Nanobody mutations against an XRE-family helix-turn-helix domain

The surface covered by this nanobody was a largely polar patch of helices and adjoining loops on the XRE-family HTH domain of a DNA-binding transcriptional regulator from Alkalibacterium. Every structure and outcome here was computed rather than measured, with effects derived by comparing modelled interfaces.

Target sequence: MIGERLKSLRKTKQQTQEDVAKSIGVSRAAYSHFENNRNEPDIEIIKKLSDHFQVSTDYILGSDIPSWATQEDVIEIEKILDENAKMTFGGEELNEEEREDVRQVLRASLWRKLQKKKVRDTNE

Starting nanobody: QVQLQESGGGLVQAGGSLRLSCAASGSISNARSVTWYRQAPGKQREWVATMIRDGTITYASSVEGRFTLSRDNAKNTVYLQMNSLKPEDTAVYYCNLFASNVNYWGQGTQVTVSS

Folding the sequences together gives this model.
């Protein structure tokens, strides 16, 4: 899922796995595992992939709401994001660009967390 | 809104050097990445080099060791120093700035390397 999107982005730019790995500070083998969905990139890696591929973090994690998500899931996640709109770091308020970056990464992370919870719940 | 203008292209003999500049109409200090692309006639646009937010720079293998990407935030300008130029480097070179989830593109500057 995310791995196929990463591979598509890389191929479109005619880059090797080594090119991407160098840019995000991991080994080629580690990057290959992201493309093959063997490992999930953490938030820092997703931000660097977003920078490298020149697309939003939301695009990397999925351009659309996950196919398994219910309307209630969408409402819950957006409510959490709205309730935490004021953001600070080191005693300074984030500017608009910084705030949007954090929101998009957080949205993606919340979707992954909810997906993992649903998998656990169905295995009882 | 940011506008980009490339300059510094031209005709140079093989083995020569050129320095491309990409002047931005606004601040580039918060750019998430800066990238150079090039496109030769009848070919797909080719990635050349990227600098991401933490300063890490990555080059295409065809130019690594010959090209150097840099930026000067005070002048809102991105540079591509091209050394040991080859006829294969002949292309229109485009500057790209990724900021605020938007890609800004320059109009391109022609580089021609004669043998």
């Amino acid at each position: 899922m995310i791995g196929e999107r990463l591979k598509s982005l890389r191929k479109t730019k005619q880059q090797t796995q080594e090119d991407v790995a160098k840019s995000i500070g991991v080994s080629r083998a580690a990057y290959s595992h992201f493309e093959n969905n063997r490992n999930e990139p953490d938030i820092e890696i997703i931000k660097k992939l977003s920078d490298h591929f020149q697309v939003s973090t939301d695009y990397i994690l999925g351009s659309d709401i996950p196919s398994w998500a219910t309307q209630e899931d969408v409402i819950e996640i957006e409510k959490i994001l709205d309730e935490n709109a004021k953001m600070t770091f080191g005693g300074e308020e984030l500017n608009e660009e910084e705030r949007e970056d954090v929101r998009q990464v957080l949205r993606a992370s919340l979707w992954r967390k909810l997906q993992k919870k649903k998998v656990r719940d169905t295995n009882e | 809104q940011v506008q980009l203008q490339e300059s510094g292209g031209g005709l140079v003999q093989a083995g020569g050097s050129l320095r491309l500049s990409c002047a931005a109409s606004g601040s580039i200090s918060n750019a998430r990445s800066v990238t150079w692309y090039r496109q030769a006639p009848g070919k797909q646009r080719e990635w050349v080099a990227t600098m991401i937010r933490d300063g890490t720079i990555t080059y295409a293998s065809s130019v690594e060791g010959r090209f150097t990407l840099s930026r000067d935030n005070a002048k809102n300008t991105v540079y591509l120093q091209m050394n040991s130029l080859k006829p294969e480097d002949t292309a229109v070179y485009y500057c790209n700035l990724f900021a605020s989830n938007v890609n800004y593109w320059g109009q391109g500057t022609q580089v021609t390397v004669s043998s």

Numbering runs sequentially along each chain, not by an antibody scheme, and residues belong to the binder unless marked as the target's. At the start, CDR1 and CDR2 met the target around D51, CDR3 lay over target Q54, V55 and S56, and the framework reached target K13 through K22. Each candidate was built on the current lead, initially the starting design, and compared with it.

The predicted effect of R53->S/F98->L on affinity was strongly detrimental. R53 in CDR2 had formed a salt bridge with target D51, and F98 in CDR3 had rested against target Q54 and V55. Serine lacks the charge and leucine the flat ring, so either could have mattered. No reliable binding arrangement emerged, leaving the new contacts unknown.

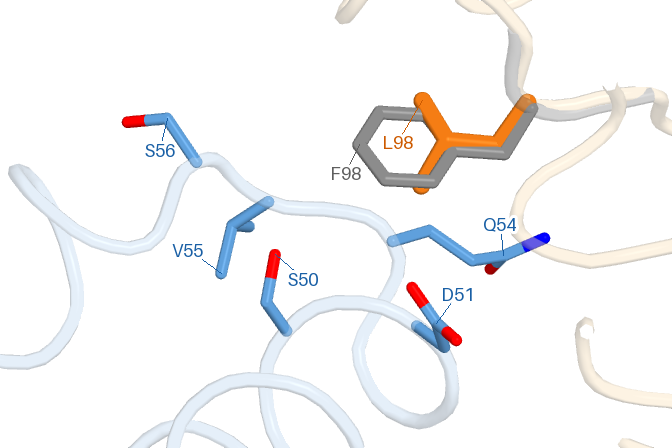
F98->L overlaid on the earlier pose near target Q54 and V55, with the old side chain gray, the new one orange and target residues blue. Dashes in these pictures mark polar contacts in a single prediction; the text counts only contacts that most of the models share.

The N30->P/T56->K/N96->D/F98->E mutations severely compromised predicted affinity, and the binder could not be placed with confidence. N30 had made no lasting contact, but T56 had touched target S23, and N96 had hydrogen-bonded to target Q54. Putting two acids into CDR3, one in place of the F98 ring, plausibly disrupted that patch.

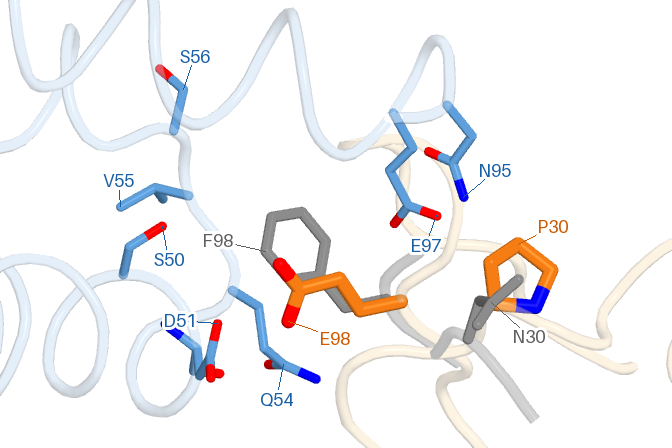
F98->E and N30->P overlaid on the earlier pose, with target Q54, V55 and S56.

The I52->H candidate was predicted to bind more tightly and became the current lead. In CDR2, isoleucine had simply packed against target K48, D51 and H52. Histidine kept the first two contacts and added hydrogen bonds to target D51 and the backbone of target S23, suggesting that a polar ring suited this spot. The binder also shifted: framework W47 settled against target S23 and H52, while R32 lost its bonds to target S50 and D51, and T35 its bond to target Q54.

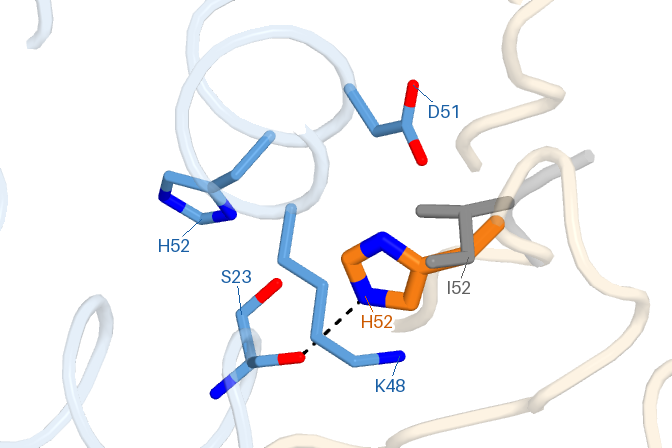
I52->H beside target S23, K48, D51 and H52, with the old binder overlaid on the new pose.

After N30->G/R32->F/T56->L/A99->L, the binder showed a predicted gain in affinity, and all four mutations were carried forward. T56 had only grazed target K48, whereas leucine lay against it, perhaps using the lysine's hydrocarbon stem. The other three new residues made no persistent contact, and R32's salt bridge to target E100 disappeared. Meanwhile S33 moved its hydrogen bond from the backbone of target D51 to the side chain, and Y104 met target E96. No single mutation could be credited.

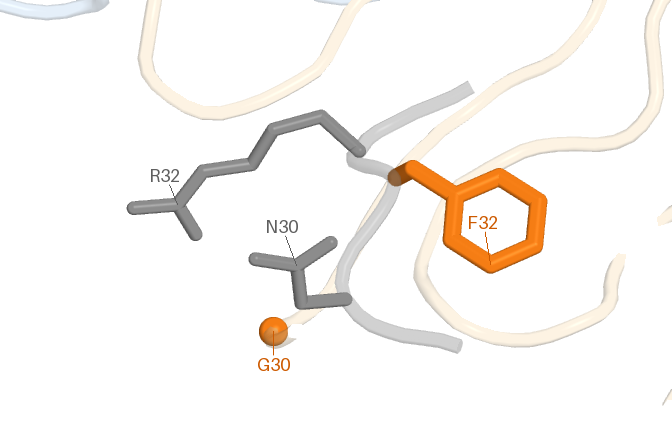
R32->F and N30->G, with the old binder overlaid on the new pose and no target residue near enough to draw.

For S33->N/Y59->R, the expected effect on affinity was very harmful, with no dependable pose. Y59 had only brushed target K22, but S33 in CDR1 had sat against target D51 and hydrogen-bonded to it. Asparagine may have been too bulky there, or arginine unwelcome near the lysine.

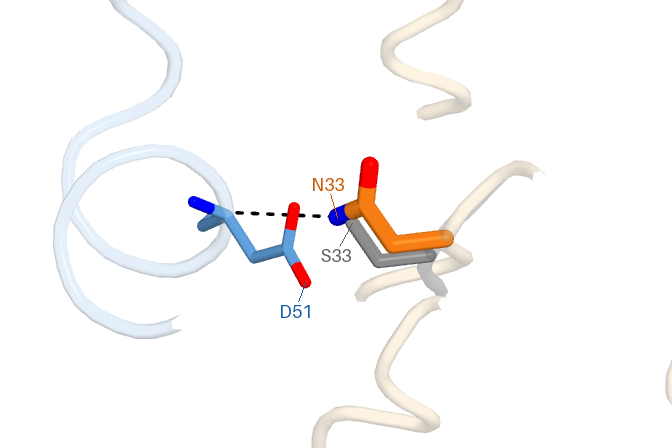
S33->N beside target D51.

The D54->G/T58->I/N96->Y/N103->H mutations sharply weakened predicted binding and left the pose uncertain. All four original residues had made polar links: D54 to target K48, T58 to the backbone of target S23, N96 to target Q54, and N103 to that residue's backbone. Glycine and isoleucine cannot supply such side-chain bonds, and the two rings may have crowded the glutamine.

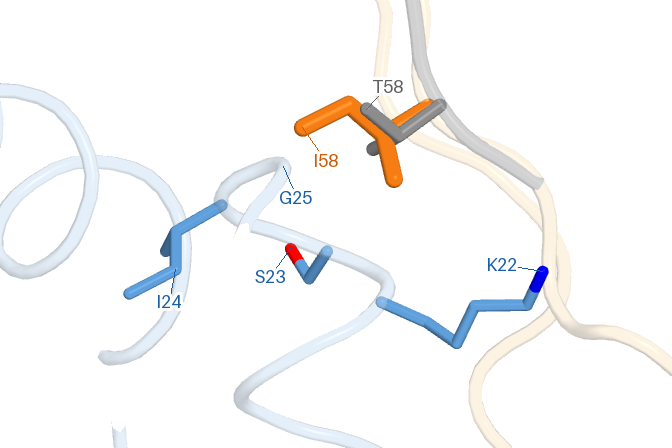
T58->I overlaid on the earlier pose near target K22, S23, I24 and G25.

The H52->R/F98->Y candidate was modelled as binding far less tightly than the current lead, with no well-defined complex. Arginine might seem a natural partner for target D51, but it may have been too long to bridge that residue and target S23 as histidine had. Tyrosine also added a hydroxyl to the ring lying on target Q54 and V55, so the cause remained ambiguous.

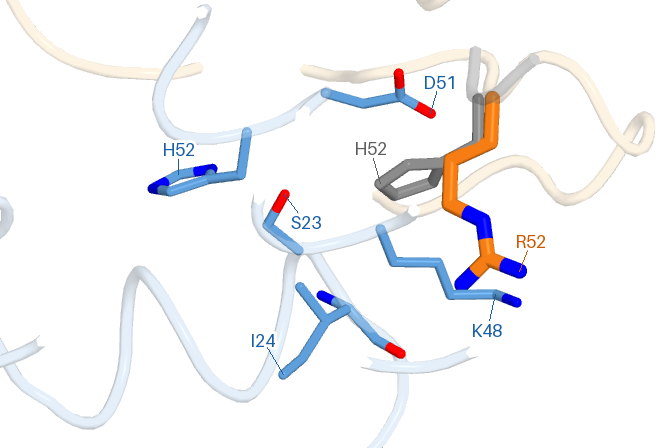
H52->R overlaid on the earlier pose near target S23, K48, D51 and H52.

N103->T left predicted affinity about level with the current lead and was not kept. In CDR3, asparagine had packed against target Q54 and bonded to its backbone, while threonine only skimmed target Q54 and E96. Framework Y37 also lost its hold on target Q54. These links were apparently dispensable.

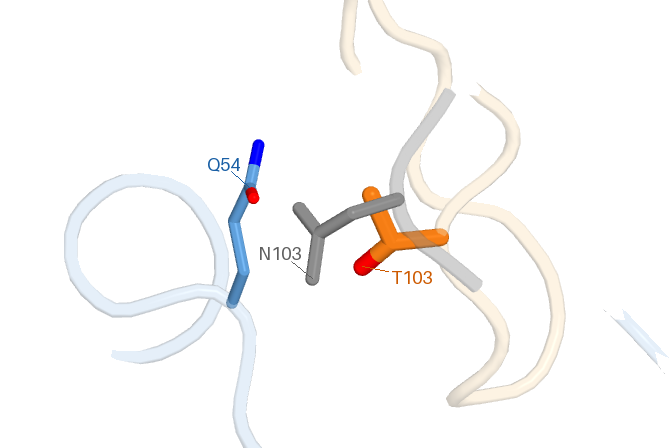
N103->T beside target Q54.

The computed effect of T50->I on affinity was a large loss, and no convincing pose remained. T50 in CDR2 had made only glancing contact with target S23, so the contacts did not explain this. Isoleucine's extra bulk or missing hydroxyl may have disturbed neighbouring residues.

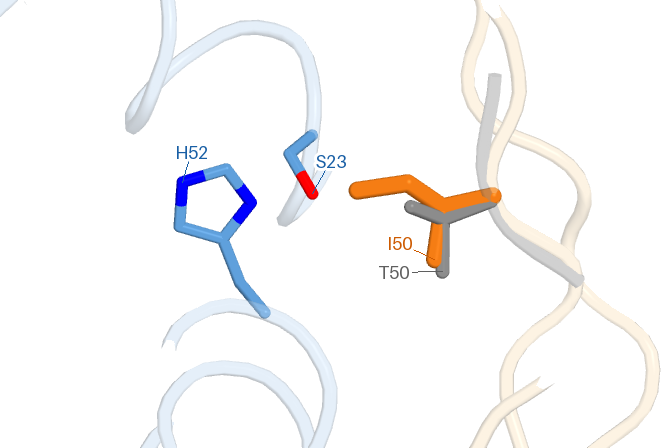
T50->I overlaid on the earlier pose near target S23 and H52.

The S33->E/T35->N/F98->Y/Y104->K mutations greatly reduced predicted affinity, and the binder's position became unclear. Glutamate put a negative charge where serine had bonded to target D51, a likely source of repulsion. T35's light touch on that aspartate, F98's packing and Y104's contact with target E96 were all put at risk too.

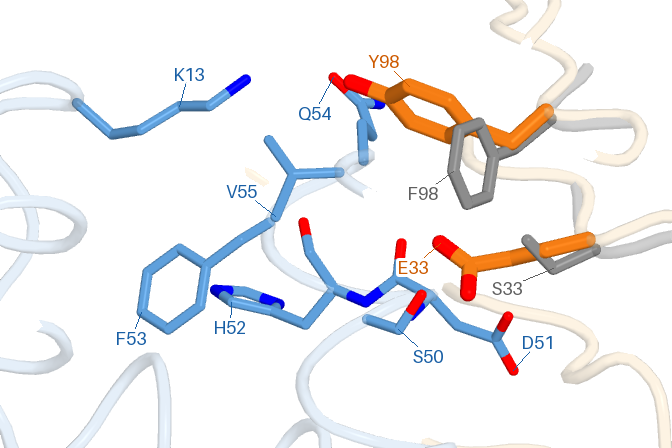
F98->Y and S33->E overlaid on the earlier pose near target D51, Q54 and V55.

The T35->S/D54->N candidate was expected to bind much more weakly and yielded no trustworthy pose. Both mutations look conservative, and T35 had scarcely reached target D51. D54, however, had paired with target K48 despite lying near acidic target E44. Losing that salt bridge may have cost more than easing the repulsion gained.

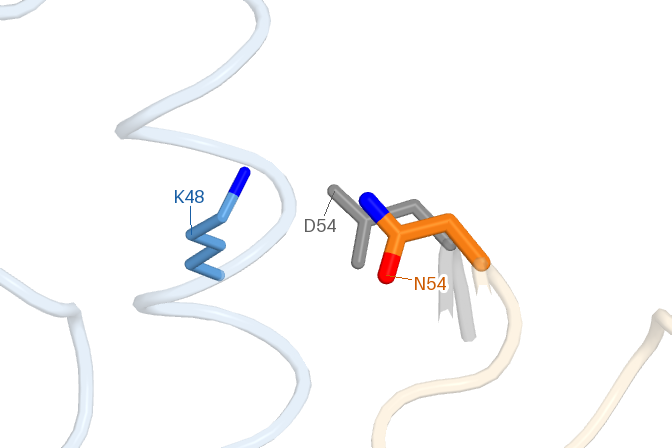
D54->N overlaid on the earlier pose beside target K48.

After N101->L/Y104->F, predicted affinity fell steeply, although the binder could still be placed. Leucine lay against target S56 as asparagine had, phenylalanine lost tyrosine's contact with target E96, and framework Q44 gained a hydrogen bond to target Q14. These modest changes hardly explained the drop, though both mutations removed polar groups facing polar partners.

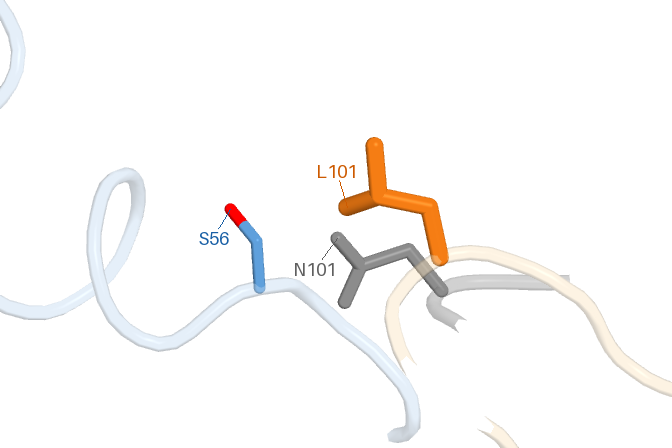
N101->L beside target S56.

The predicted effect of S33->G was strongly unfavorable, with no settled pose. Because this mutation came alone, the loss belonged to position 33. Glycine removed the hydroxyl that had bonded to target D51 and may also have loosened CDR1.

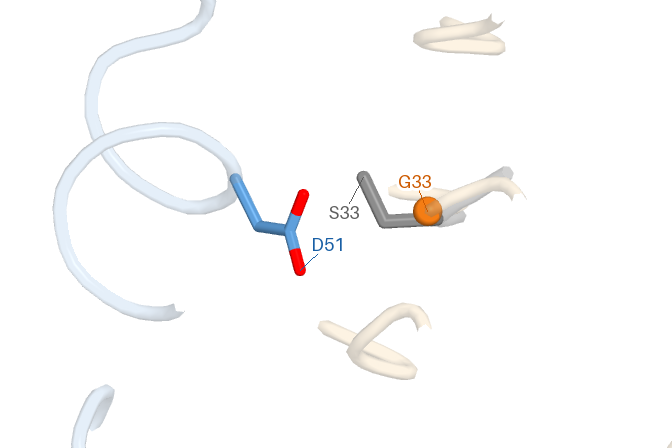
S33->G beside target D51.

The Y59->S/F98->I/N101->M/Y104->I mutations badly compromised computed affinity, leaving no credible arrangement. Y59 had been marginal at target K22, but the three CDR3 residues had covered target Q54, V55, S56 and E96. Aliphatic side chains may have fitted that surface less well than two rings and an amide.

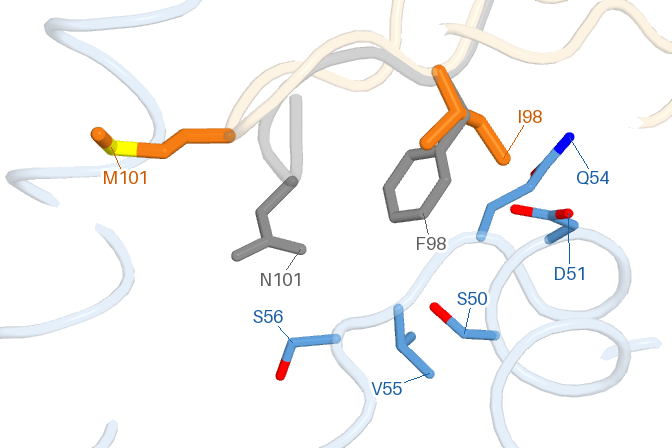
N101->M and F98->I overlaid on the earlier pose near target Q54, V55 and S56.

The S33->I/T58->I/F98->Y/N101->L candidate was predicted to bind far less tightly than the current lead, and its pose was unresolved. The isoleucines removed hydroxyls at positions that had bonded to target D51 and S23. That could have sufficed, whatever happened to the CDR3 packing on target Q54, V55 and S56.

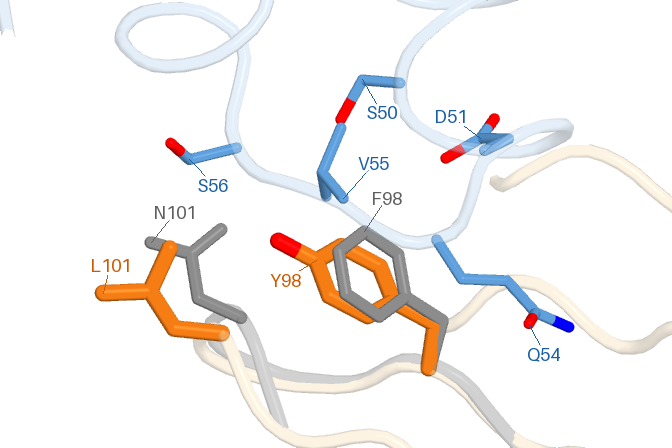
F98->Y and N101->L overlaid on the earlier pose near target Q54, V55 and S56.

With N96->S/N103->T, the binder showed a predicted gain in affinity and became the current lead. Serine preserved N96's hydrogen bond to target Q54, and threonine packed against that glutamine without N103's backbone bond. Y37 lost contact with target Q54, and Y104 its packing on target E96. Since N103->T alone had been neutral, the gain pointed to N96->S, by itself or with threonine. The smaller side chain may have accommodated the glutamine better, though no added contact explained it.

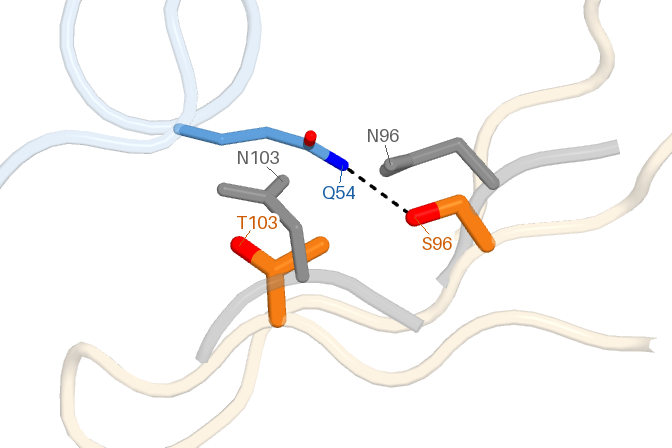
N103->T and N96->S beside target Q54.

For T35->D/F98->P, the expected effect on affinity was severely detrimental, and no firm pose was found. T35 had lightly touched target D51 and Q54, so aspartate probably brought like charges together. Proline removed the ring covering target S50, Q54 and V55 and could have distorted CDR3.

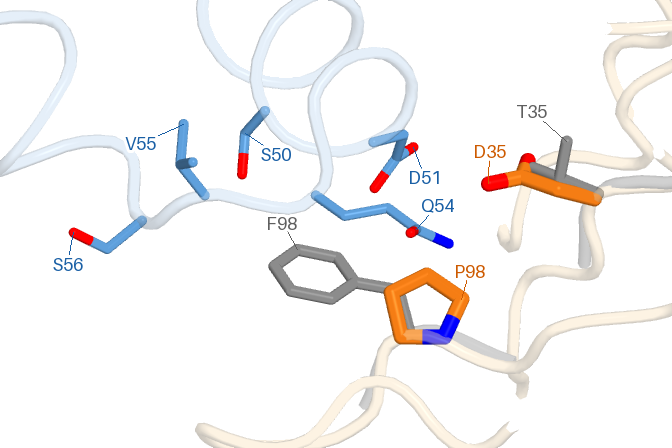
F98->P and T35->D overlaid on the earlier pose near target S50, D51, Q54 and V55.

The best design overall carried N30->G/R32->F/I52->H/T56->L/N96->S/A99->L/N103->T. Its interface was modelled with confidence, and its predicted binding was far better than the starting design's.

Final nanobody: QVQLQESGGGLVQAGGSLRLSCAASGSISGAFSVTWYRQAPGKQREWVATMHRDGLITYASSVEGRFTLSRDNAKNTVYLQMNSLKPEDTAVYYCSLFLSNVTYWGQGTQVTVSS

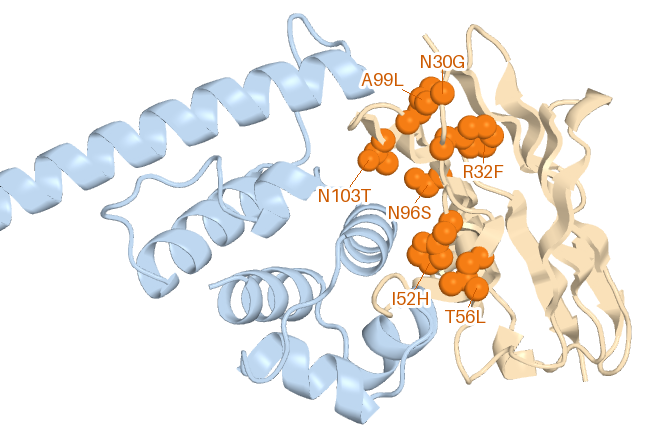
The whole final complex, with the target pale blue, the binder pale orange and side chains that differ from the start as orange spheres.

The predictions favored a binder that surrounded target D51 with hydrogen-bonding and positive partners: serine at 33, histidine at 52 and arginine at 53. Target K48 was served by an acid at 54 and leucine at 56, and target S23 by H52, T58 and W47. Around target Q54 they favored small polar residues at 96 and 103 and phenylalanine at 98, with N101 against target S56 and Y104 bonding to target E97. Framework Q44 and E64 held target Q14 and K22.

The clearest things to avoid, each tested alone, were glycine at 33 and isoleucine at 50. The predictions also disfavored candidates that added acids near target D51, neutralized D54, made CDR3's polar contacts at 101 and 104 hydrophobic, or replaced F98, although those changes always came with others and their individual costs remained uncertain.